# Reading the interface between a minibinder and a thioredoxin family protein

The starting design is an 89-residue minibinder that rests a long loop and two helices against a thioredoxin family protein from a Lentisphaerota bacterium.

Target sequence: MKNIIWALLALFCVFIAHDSNAADKKAVLKKQKIEQNKSVKWHSDLNSALKEAQATQRQILLLATGSDWCPPCMNLEKKVLSHKDFAKLANENLVLLKADFPRRRAQSESEKSAAQEIVKKYSVEGFPTVYLLTPDGKVLDKKVGFGGKSDPESYLKRFKGFKKK

Starting design: DEELTEEEKKEMEEIQEEIFKNNGPLGPDNPFDLKDMEKLIKLAKKSPKKFKKRWKEKLKEAAKSPKFTEASRDNLDGMLDVFLEEAKQ

The two are predicted to dock like this:
């Protein structure tokens, strides 16, 4: 008699808590994304970058790099990618994807496999290489190498098909 | 600048010459030698003006080759900037 009523109430509370937790997760993730507008998030997995790019209808900037051993890669990082003006333009216009092949740090097997899959898919032959992709992952443009003569906005504007909002 | 020893001058010349001779794209199959990078950073820290002067001289000589492109210049200019910046740290 009373046990059936409590069982139904417990199931109802579980459903309410589950729906409330899902909504709270979305709100927390949205707030974390807003607070990260002063820095950038790099995806390491192509599928996660594609999911966000398709959901937001943003182009993807794919970087293939040797972050801690490739001097032109390190120069691109210093002059463009770490700049606050790049962070603003990227957070407004892009989904960022990095295929990194470090030699001075440990790399998880999942990051390593994701980077190798990207290099194979796009036939990357050298570092740094930067691709501009459509939201569904098709190549719009690519730049091989970096000479250090760009500010962030000029760098991005040189990509064929770059859409600045 | 501190004065480089003759051994340090030879080391700098050998590593810089190899960089300018082998200007293929860097990647997993052609990585930059980390020991050479560490040596160049140490040399640039000790004698930044001499390091830069030698680099610019090699760049000027490399630019005489018909294989030398604007992309080649941009990459090598960027490498110099990295070594000089790392030397300040």
């Amino acid at each position: 008699m009373k046990n059936i009523i409590w069982a139904l109430l417990a199931l109802f509370c579980v459903f309410i808590a589950h729906d409330s937790n899902a909504a709270d997760k979305k709100a927390v993730l949205k707030k974390q994304k807003i607070e990260q507008n002063k820095s950038v998030k790099w995806h390491s997995d192509l599928n996660s970058a594609l999911k966000e790019a398709q959901a937001t209808q943003r182009q993807i900037l794919l970087l293939a790099t040797g972050s801690d051993w490739c001097p032109p890669c390190m120069n691109l990082e210093k002059k463009v990618l770490s700049h606050k003006d790049f962070a603003k333009l990227a957070n407004e216009n892009l989904v960022l994807l990095k295929a990194d092949f470090p030699r001075r740090r440990a790399q998880s097997e999942s990051e390593k496999s994701a980077a190798q899959e990207i290099v194979k898919k796009y036939s990357v032959e050298g570092f740094p290489t930067v691709y501009l992709l459509t939201p569904d992952g098709k190549v719009l443009d690519k730049k091989v190498g970096f000479g250090g003569k760009s500010d962030p906005e000029s760098y991005l504007k040189r990509f064929k098909g770059f859409k600045k909002k | 600048d501190e004065e480089l020893t003759e051994e340090e001058k030879k080391e700098m010349e050998e590593i810089q010459e190899e960089i300018f001779k082998n200007n293929g794209p860097l990647g997993p199959d052609n990585p930059f030698d980390l020991k050479d990078m560490e040596k160049l950073i140490k040399l640039a820290k000790k004698s930044p003006k001499k390091f830069k002067k030698r680099w610019k001289e090699k760049l000027k000589e490399a630019a005489k080759s018909p294989k030398f492109t604007e992309a080649s210049r941009d990459n090598l200019d960027g490498m110099l900037d990295v070594f000089l910046e790392e030397a300040k740290q």

In the binder's loop, Leu26 lies against the target's Trp69, Cys70 and Pro72 and forms a backbone hydrogen bond with its Phe127. From helix 2, the binder's Leu34 meets the target's Trp69 and Arg104, while Met79 and Val82 of helix 4 cover the target's Pro71.

All structures and binding outcomes here are computed, with no affinity measurements behind them. Each mutant is compared with the parent sequence, the best design up to that point.

## Methionine 79 to leucine

Can a branched side chain replace methionine in helix 4?

Prediction: The mutant scores below the parent sequence. Met79 lies on the target's Pro71 and Pro72, whereas the leucine mutant cannot be placed reliably. Methionine's flexibility may help it fit these rigid rings.

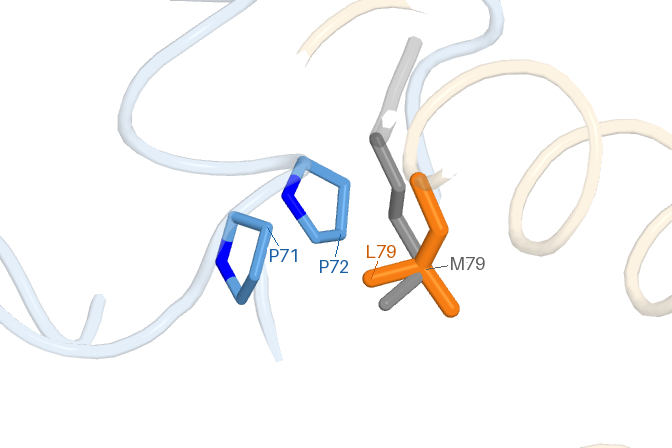
Methionine 79 to leucine beside the target's Pro71 and Pro72, with the old side chain gray, the new one orange and target residues blue. Throughout, dashed lines are the polar contacts of just the one model drawn; some don't hold up in repeat predictions, and the text doesn't count them.

## Glutamate 38 to valine and glycine 78 to alanine

What follows from small nonpolar replacements in helices 2 and 4?

Prediction: This is a far poorer predicted binder. Originally Glu38 grazes the target's Arg104, and Gly78 its Asn75 and Gly147. The mutant's position is uncertain, so lost charge and added bulk both remain possible causes.

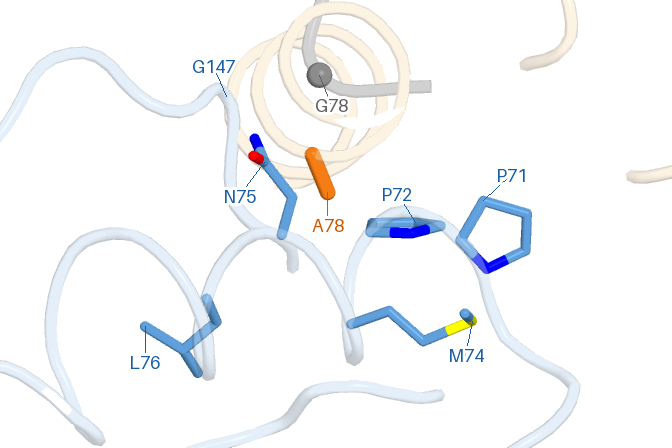
Glycine 78 to alanine, laid onto the earlier pose, with the target's Pro71, Pro72, Asn75 and Gly147.

## Leucine 34 to asparagine and phenylalanine 83 to methionine

How do a polar group in helix 2 and a flexible chain in helix 4 fare?

Prediction: Predicted binding is essentially unchanged, and the parent sequence stays. Asn34 keeps leucine's neighbors and adds hydrogen bonds to the target's Arg104 and Trp69 backbone. Neither residue at 83 has a steady target contact. The binder's Asn30 and Met37 gain contacts while its Pro31 loses them, so gains and losses may cancel.

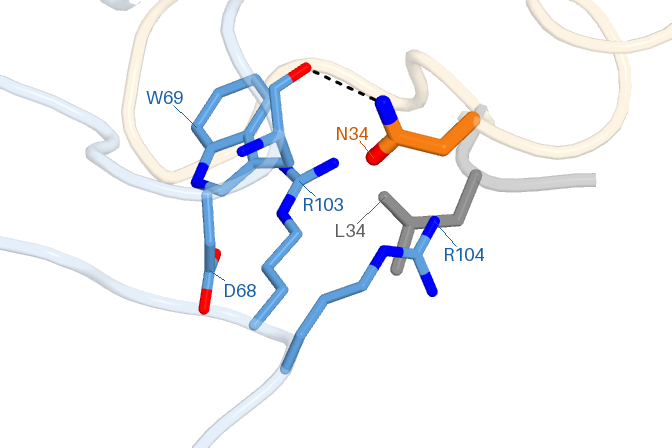
Leucine 34 to asparagine with the target's Asp68, Trp69, Arg103 and Arg104.

## Glycine 78 to asparagine and valine 82 to histidine

What do larger, polar side chains do along helix 4?

Prediction: The mutant ranks far worse. Gly78 sits near the target's Asn75 and Gly147, and Val82 against its Pro71 and Asn75; afterward, no dependable arrangement emerges. Crowding at 78 would fit both replacements there, but neither is tested alone.

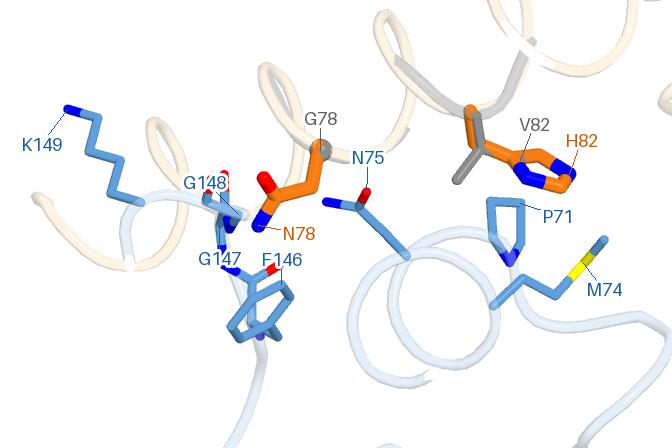
Valine 82 to histidine and glycine 78 to asparagine, laid onto the earlier pose, near the target's Pro71, Met74, Asn75 and Gly147.

## Glutamate 86 to methionine

Does removing a charge late in helix 4 matter?

Prediction: Predicted binding is reduced. Glu86 has no lasting target contact in the parent sequence, and the mutant's placement is unreliable, so the contacts leave this result unexplained.

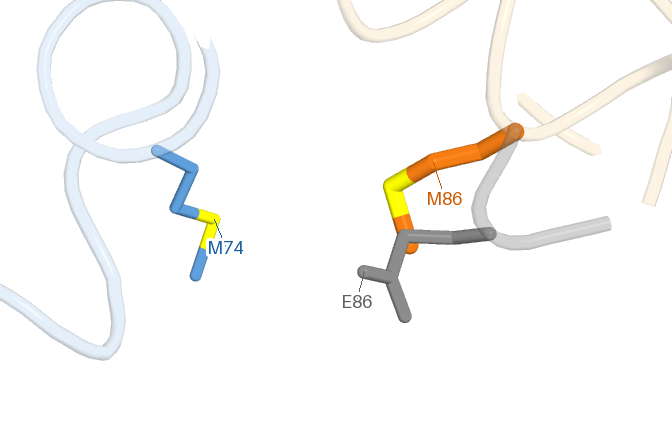
Glutamate 86 to methionine with the target's Met74.

## Leucine 34 to proline

What does a rigid ring do at the start of helix 2?

Prediction: The mutant scores above the parent sequence and replaces it. Leucine leans on the target's Trp69 and Arg104, while proline only brushes these and Arg103. With less contact, the gain may come from backbone shape, since proline often suits a helix's first turn.

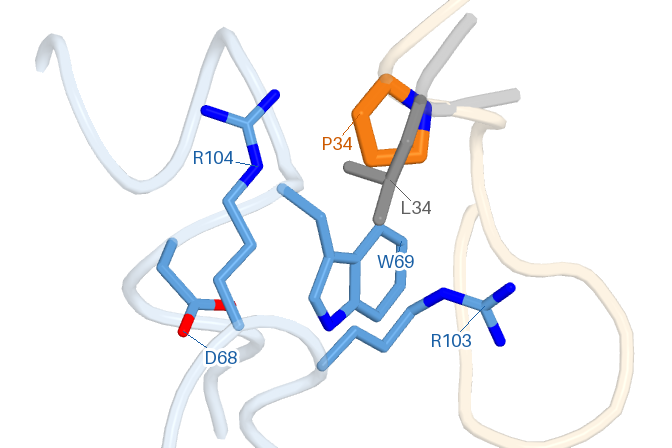
Leucine 34 to proline with the target's Asp68, Trp69, Arg103 and Arg104.

## Phenylalanine 32 to methionine and valine 82 to tyrosine

What if the loop loses an aromatic ring and helix 4 gains one?

Prediction: This is a better predicted binder, and both changes carry forward. Phe32 touches the target's Trp69 and Pro71, while Met32 here keeps only Pro71. Tyr82 retains valine's contacts with the target's Pro71 and Asn75 and extends to its Met74. The binder's Met37 also reaches Pro71, and its Glu86 takes over from Glu85 in a salt bridge to the target's Lys78. Fuller coverage around Pro71 may help, though neither change can be credited separately.

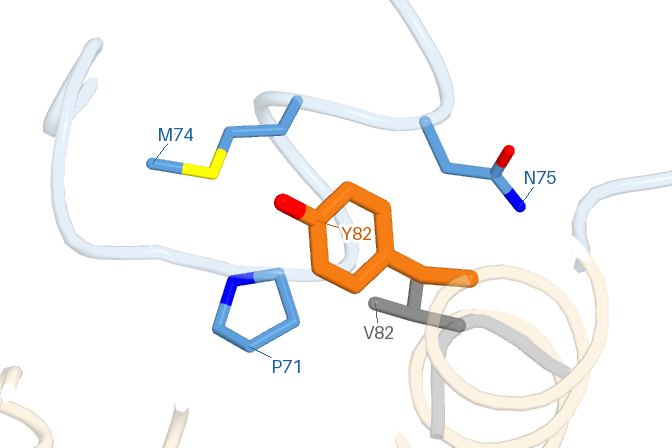
Valine 82 to tyrosine with the target's Pro71, Met74 and Asn75.

## Leucine 26 to proline

How does proline fare within the binder's loop?

Prediction: The mutant ranks worse. Pro26 keeps leucine's contacts with the target's Trp69 and Cys70 and the backbone hydrogen bond to Phe127, and adds Pro72. However, the binder's Asp74 leaves the target's Gly145. A stiffer loop might shift the fit, but the contacts offer no clear cause.

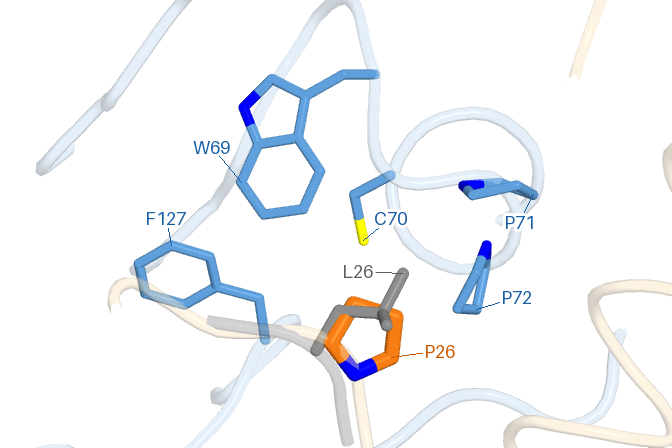
Leucine 26 to proline with the target's Trp69, Cys70, Pro71, Pro72 and Phe127.

## Proline 25 to phenylalanine and proline 34 to glutamate

What happens when two prolines give way to an aromatic ring and an acid?

Prediction: Predicted binding is greatly improved, and this mutant becomes the parent sequence. Pro25 rests on the target's Gly126 and Val144, whereas Phe25 finds no steady partner. Glu34 keeps proline's contact with the target's Arg104 and adds a salt bridge, replacing one from the binder's Glu38. The binder's Leu26 also regains the target's Pro72. Glutamate plausibly suits arginine by offering both a carbon stretch and an opposite charge, but its contribution is not isolated.

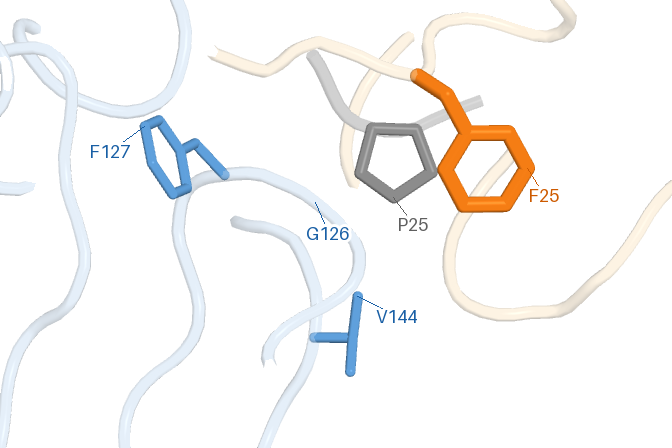
Proline 25 to phenylalanine with the target's Gly126, Phe127 and Val144.

## Proline 31 to leucine and glutamate 34 to aspartate

How does leucine in the loop combine with a shorter acid?

Prediction: The mutant scores far below the parent sequence. Leu31 keeps proline's partners, the target's Trp69 and Arg103. Asp34 forms salt bridges with the target's Arg103 and Arg104 but lacks glutamate's close packing against Arg104. The binder's Met32 gains a backbone hydrogen bond to Arg103, while its Phe83 leaves the target's Pro71. Extra polar links apparently cannot offset what either change may cost.

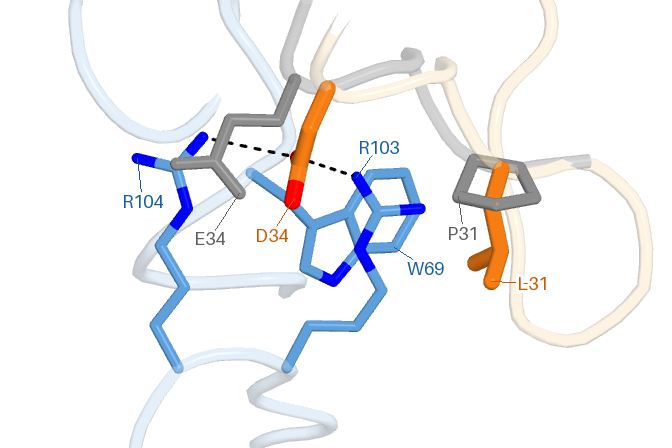
Proline 31 to leucine and glutamate 34 to aspartate with the target's Trp69, Arg103 and Arg104.

## Glycine 27 to leucine and methionine 79 to leucine

What comes of placing leucine in both the loop and helix 4?

Prediction: The mutant ranks far worse. Gly27 skims the target's Trp69 and Phe127, while Leu27 meets its Glu125 and Gly126. Leu79 adds the target's Pro71 to methionine's Pro72 contact. Other contacts shuffle, with the binder's Leu26 losing Pro72 and its Asp74 losing the target's Gly145 and Phe146. Leu79 already fares poorly alone in the starting design, so Leu27's share is unclear.

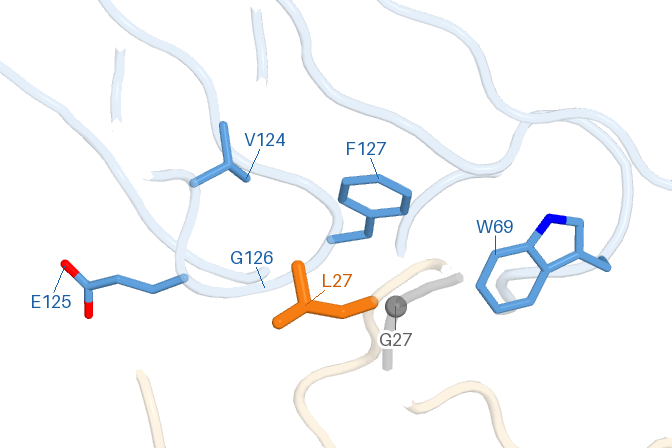
Glycine 27 to leucine with the target's Trp69, Glu125, Gly126 and Phe127.

## Proline 28 to valine and alanine 71 to serine

Do swaps of similar size in the loop and helix 4 register?

Prediction: The mutant scores about level with the parent sequence, which is retained. Val28 meets the target's Phe101 and Phe127 as proline does, and Ser71 preserves alanine's contact with the target's Val144. Both sites seem to tolerate compact substitutes.

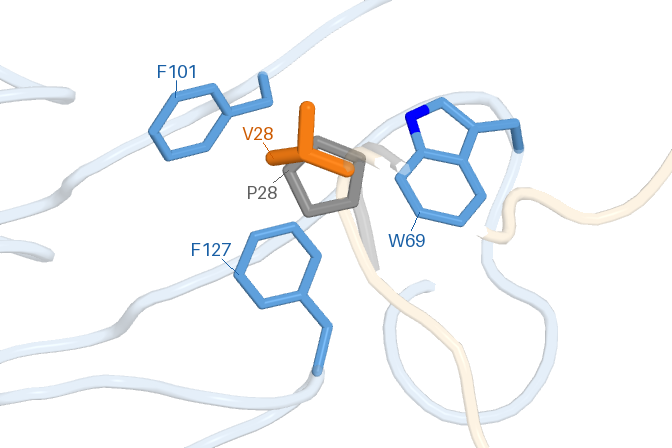
Proline 28 to valine with the target's Trp69, Phe101 and Phe127.

## Proline 31 to asparagine

What does a small polar residue do at this loop position?

Prediction: Predicted binding is sharply reduced by this single change. Asn31 still touches the target's Trp69 and Arg103, so the contacts alone do not explain it. Proline may hold the loop in shape, which would also fit the leucine mutant at 31.

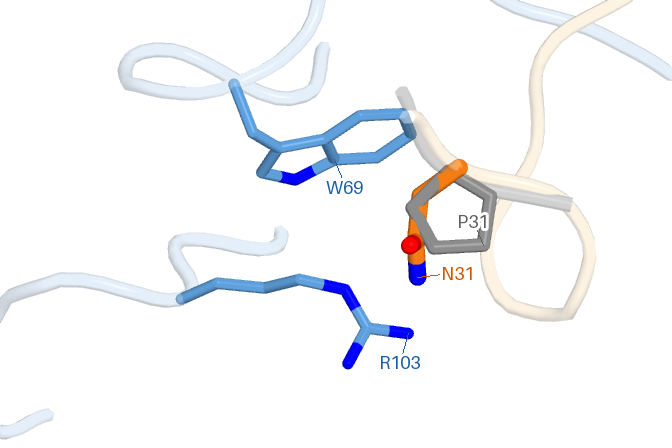
Proline 31 to asparagine with the target's Trp69 and Arg103.

## Methionine 32 to leucine

Are these two hydrophobic residues interchangeable in the loop?

Prediction: The mutant is a poorer predicted binder. In the current parent sequence, Met32 spans the target's Trp69 and Pro71. Leu32 reaches only Pro71, and the binder's Leu26 loses the target's Pro72. Methionine's long, unbranched chain may fit this space more easily.

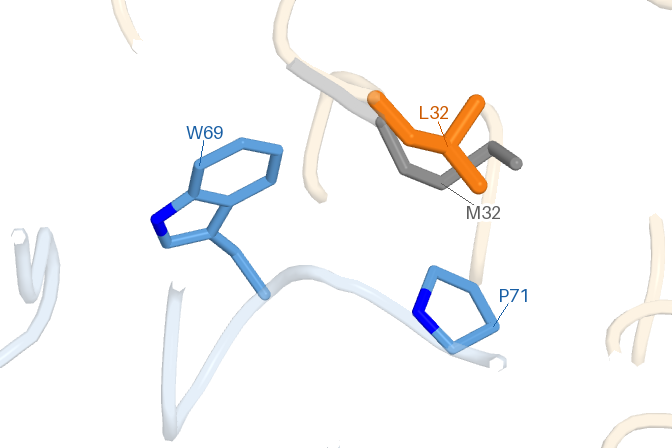
Methionine 32 to leucine with the target's Trp69 and Pro71.

## Asparagine 30 to phenylalanine and proline 31 to phenylalanine

How does the loop respond to adjacent aromatic rings?

Prediction: The mutant falls far below the parent sequence in score. Phe30, like asparagine, only grazes the target's Trp69. Phe31 keeps Trp69 and Arg103, but the binder's Pro28 loses the target's Phe101. This again suggests that loop shape depends on Pro31, although Phe30 may contribute.

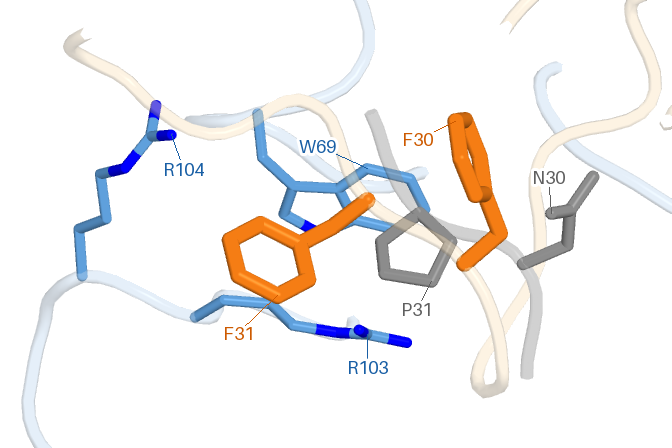
Proline 31 to phenylalanine and asparagine 30 to phenylalanine with the target's Trp69, Arg103 and Arg104.

## Methionine 32 to proline and aspartate 77 to lysine

What results from stiffening the loop and reversing a charge in helix 4?

Prediction: The mutant ranks worse. Pro32 keeps the target's Trp69 but loses its Pro71, and Lys77 has only slight contact with the target's Gly147, where aspartate sits snugly. The binder's Glu85 gains salt bridges to the target's Lys78 and Lys79, yet its Glu34 and Phe83 lose packing. The looser fit may outweigh those bridges, and either change could be responsible.

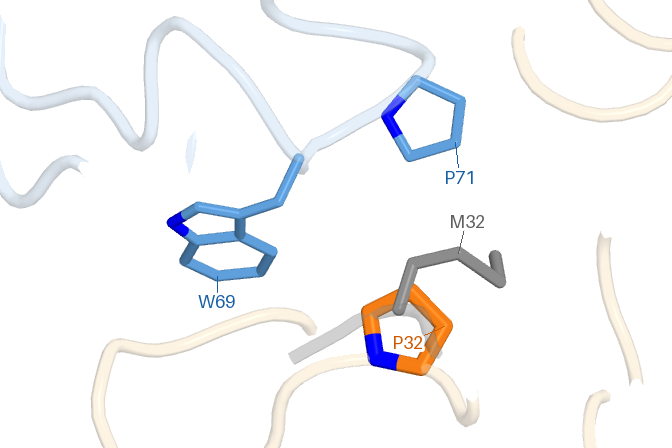
Methionine 32 to proline with the target's Trp69 and Pro71.

## What this target wants from a binder

The best design carries proline 25 to phenylalanine, phenylalanine 32 to methionine, leucine 34 to glutamate (by way of proline) and valine 82 to tyrosine. It scores far above the starting design, with a confidently modelled interface.

Final design: DEELTEEEKKEMEEIQEEIFKNNGFLGPDNPMDEKDMEKLIKLAKKSPKKFKKRWKEKLKEAAKSPKFTEASRDNLDGMLDYFLEEAKQ

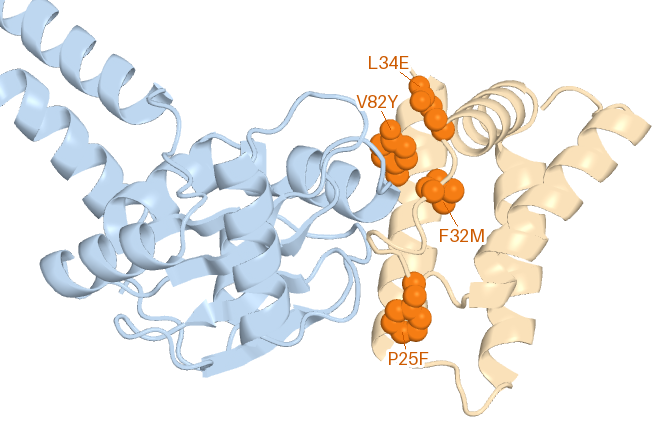
The whole final complex, with the target pale blue, the binder pale orange and side chains differing from the start as orange spheres.

The predictions favor nonpolar coverage of the target's Trp69, Pro71 and Pro72, supplied by the binder's Leu26, Pro31, Met32, Met37, Met79, Tyr82 and Phe83. Single changes support keeping leucine at 26, proline at 31 and flexible methionines at 32 and 79. Proline or valine at 28 suits the target's Phe101 and Phe127.

Around this patch, the favored design sets Glu34 against the target's Arg104, Asp81 against its Lys79 and Glu86 against its Lys78. The binder's Leu26, Asp74 and Asn75 hydrogen-bond to the target's backbone at Phe127, Gly147 and Phe146.

The predictions argue against replacing Pro31, putting proline at 26 or leucine at 32 or 79, and swapping Glu86 for methionine. Enlarging Gly27 or Gly78 also looks risky, though that evidence comes only from paired changes.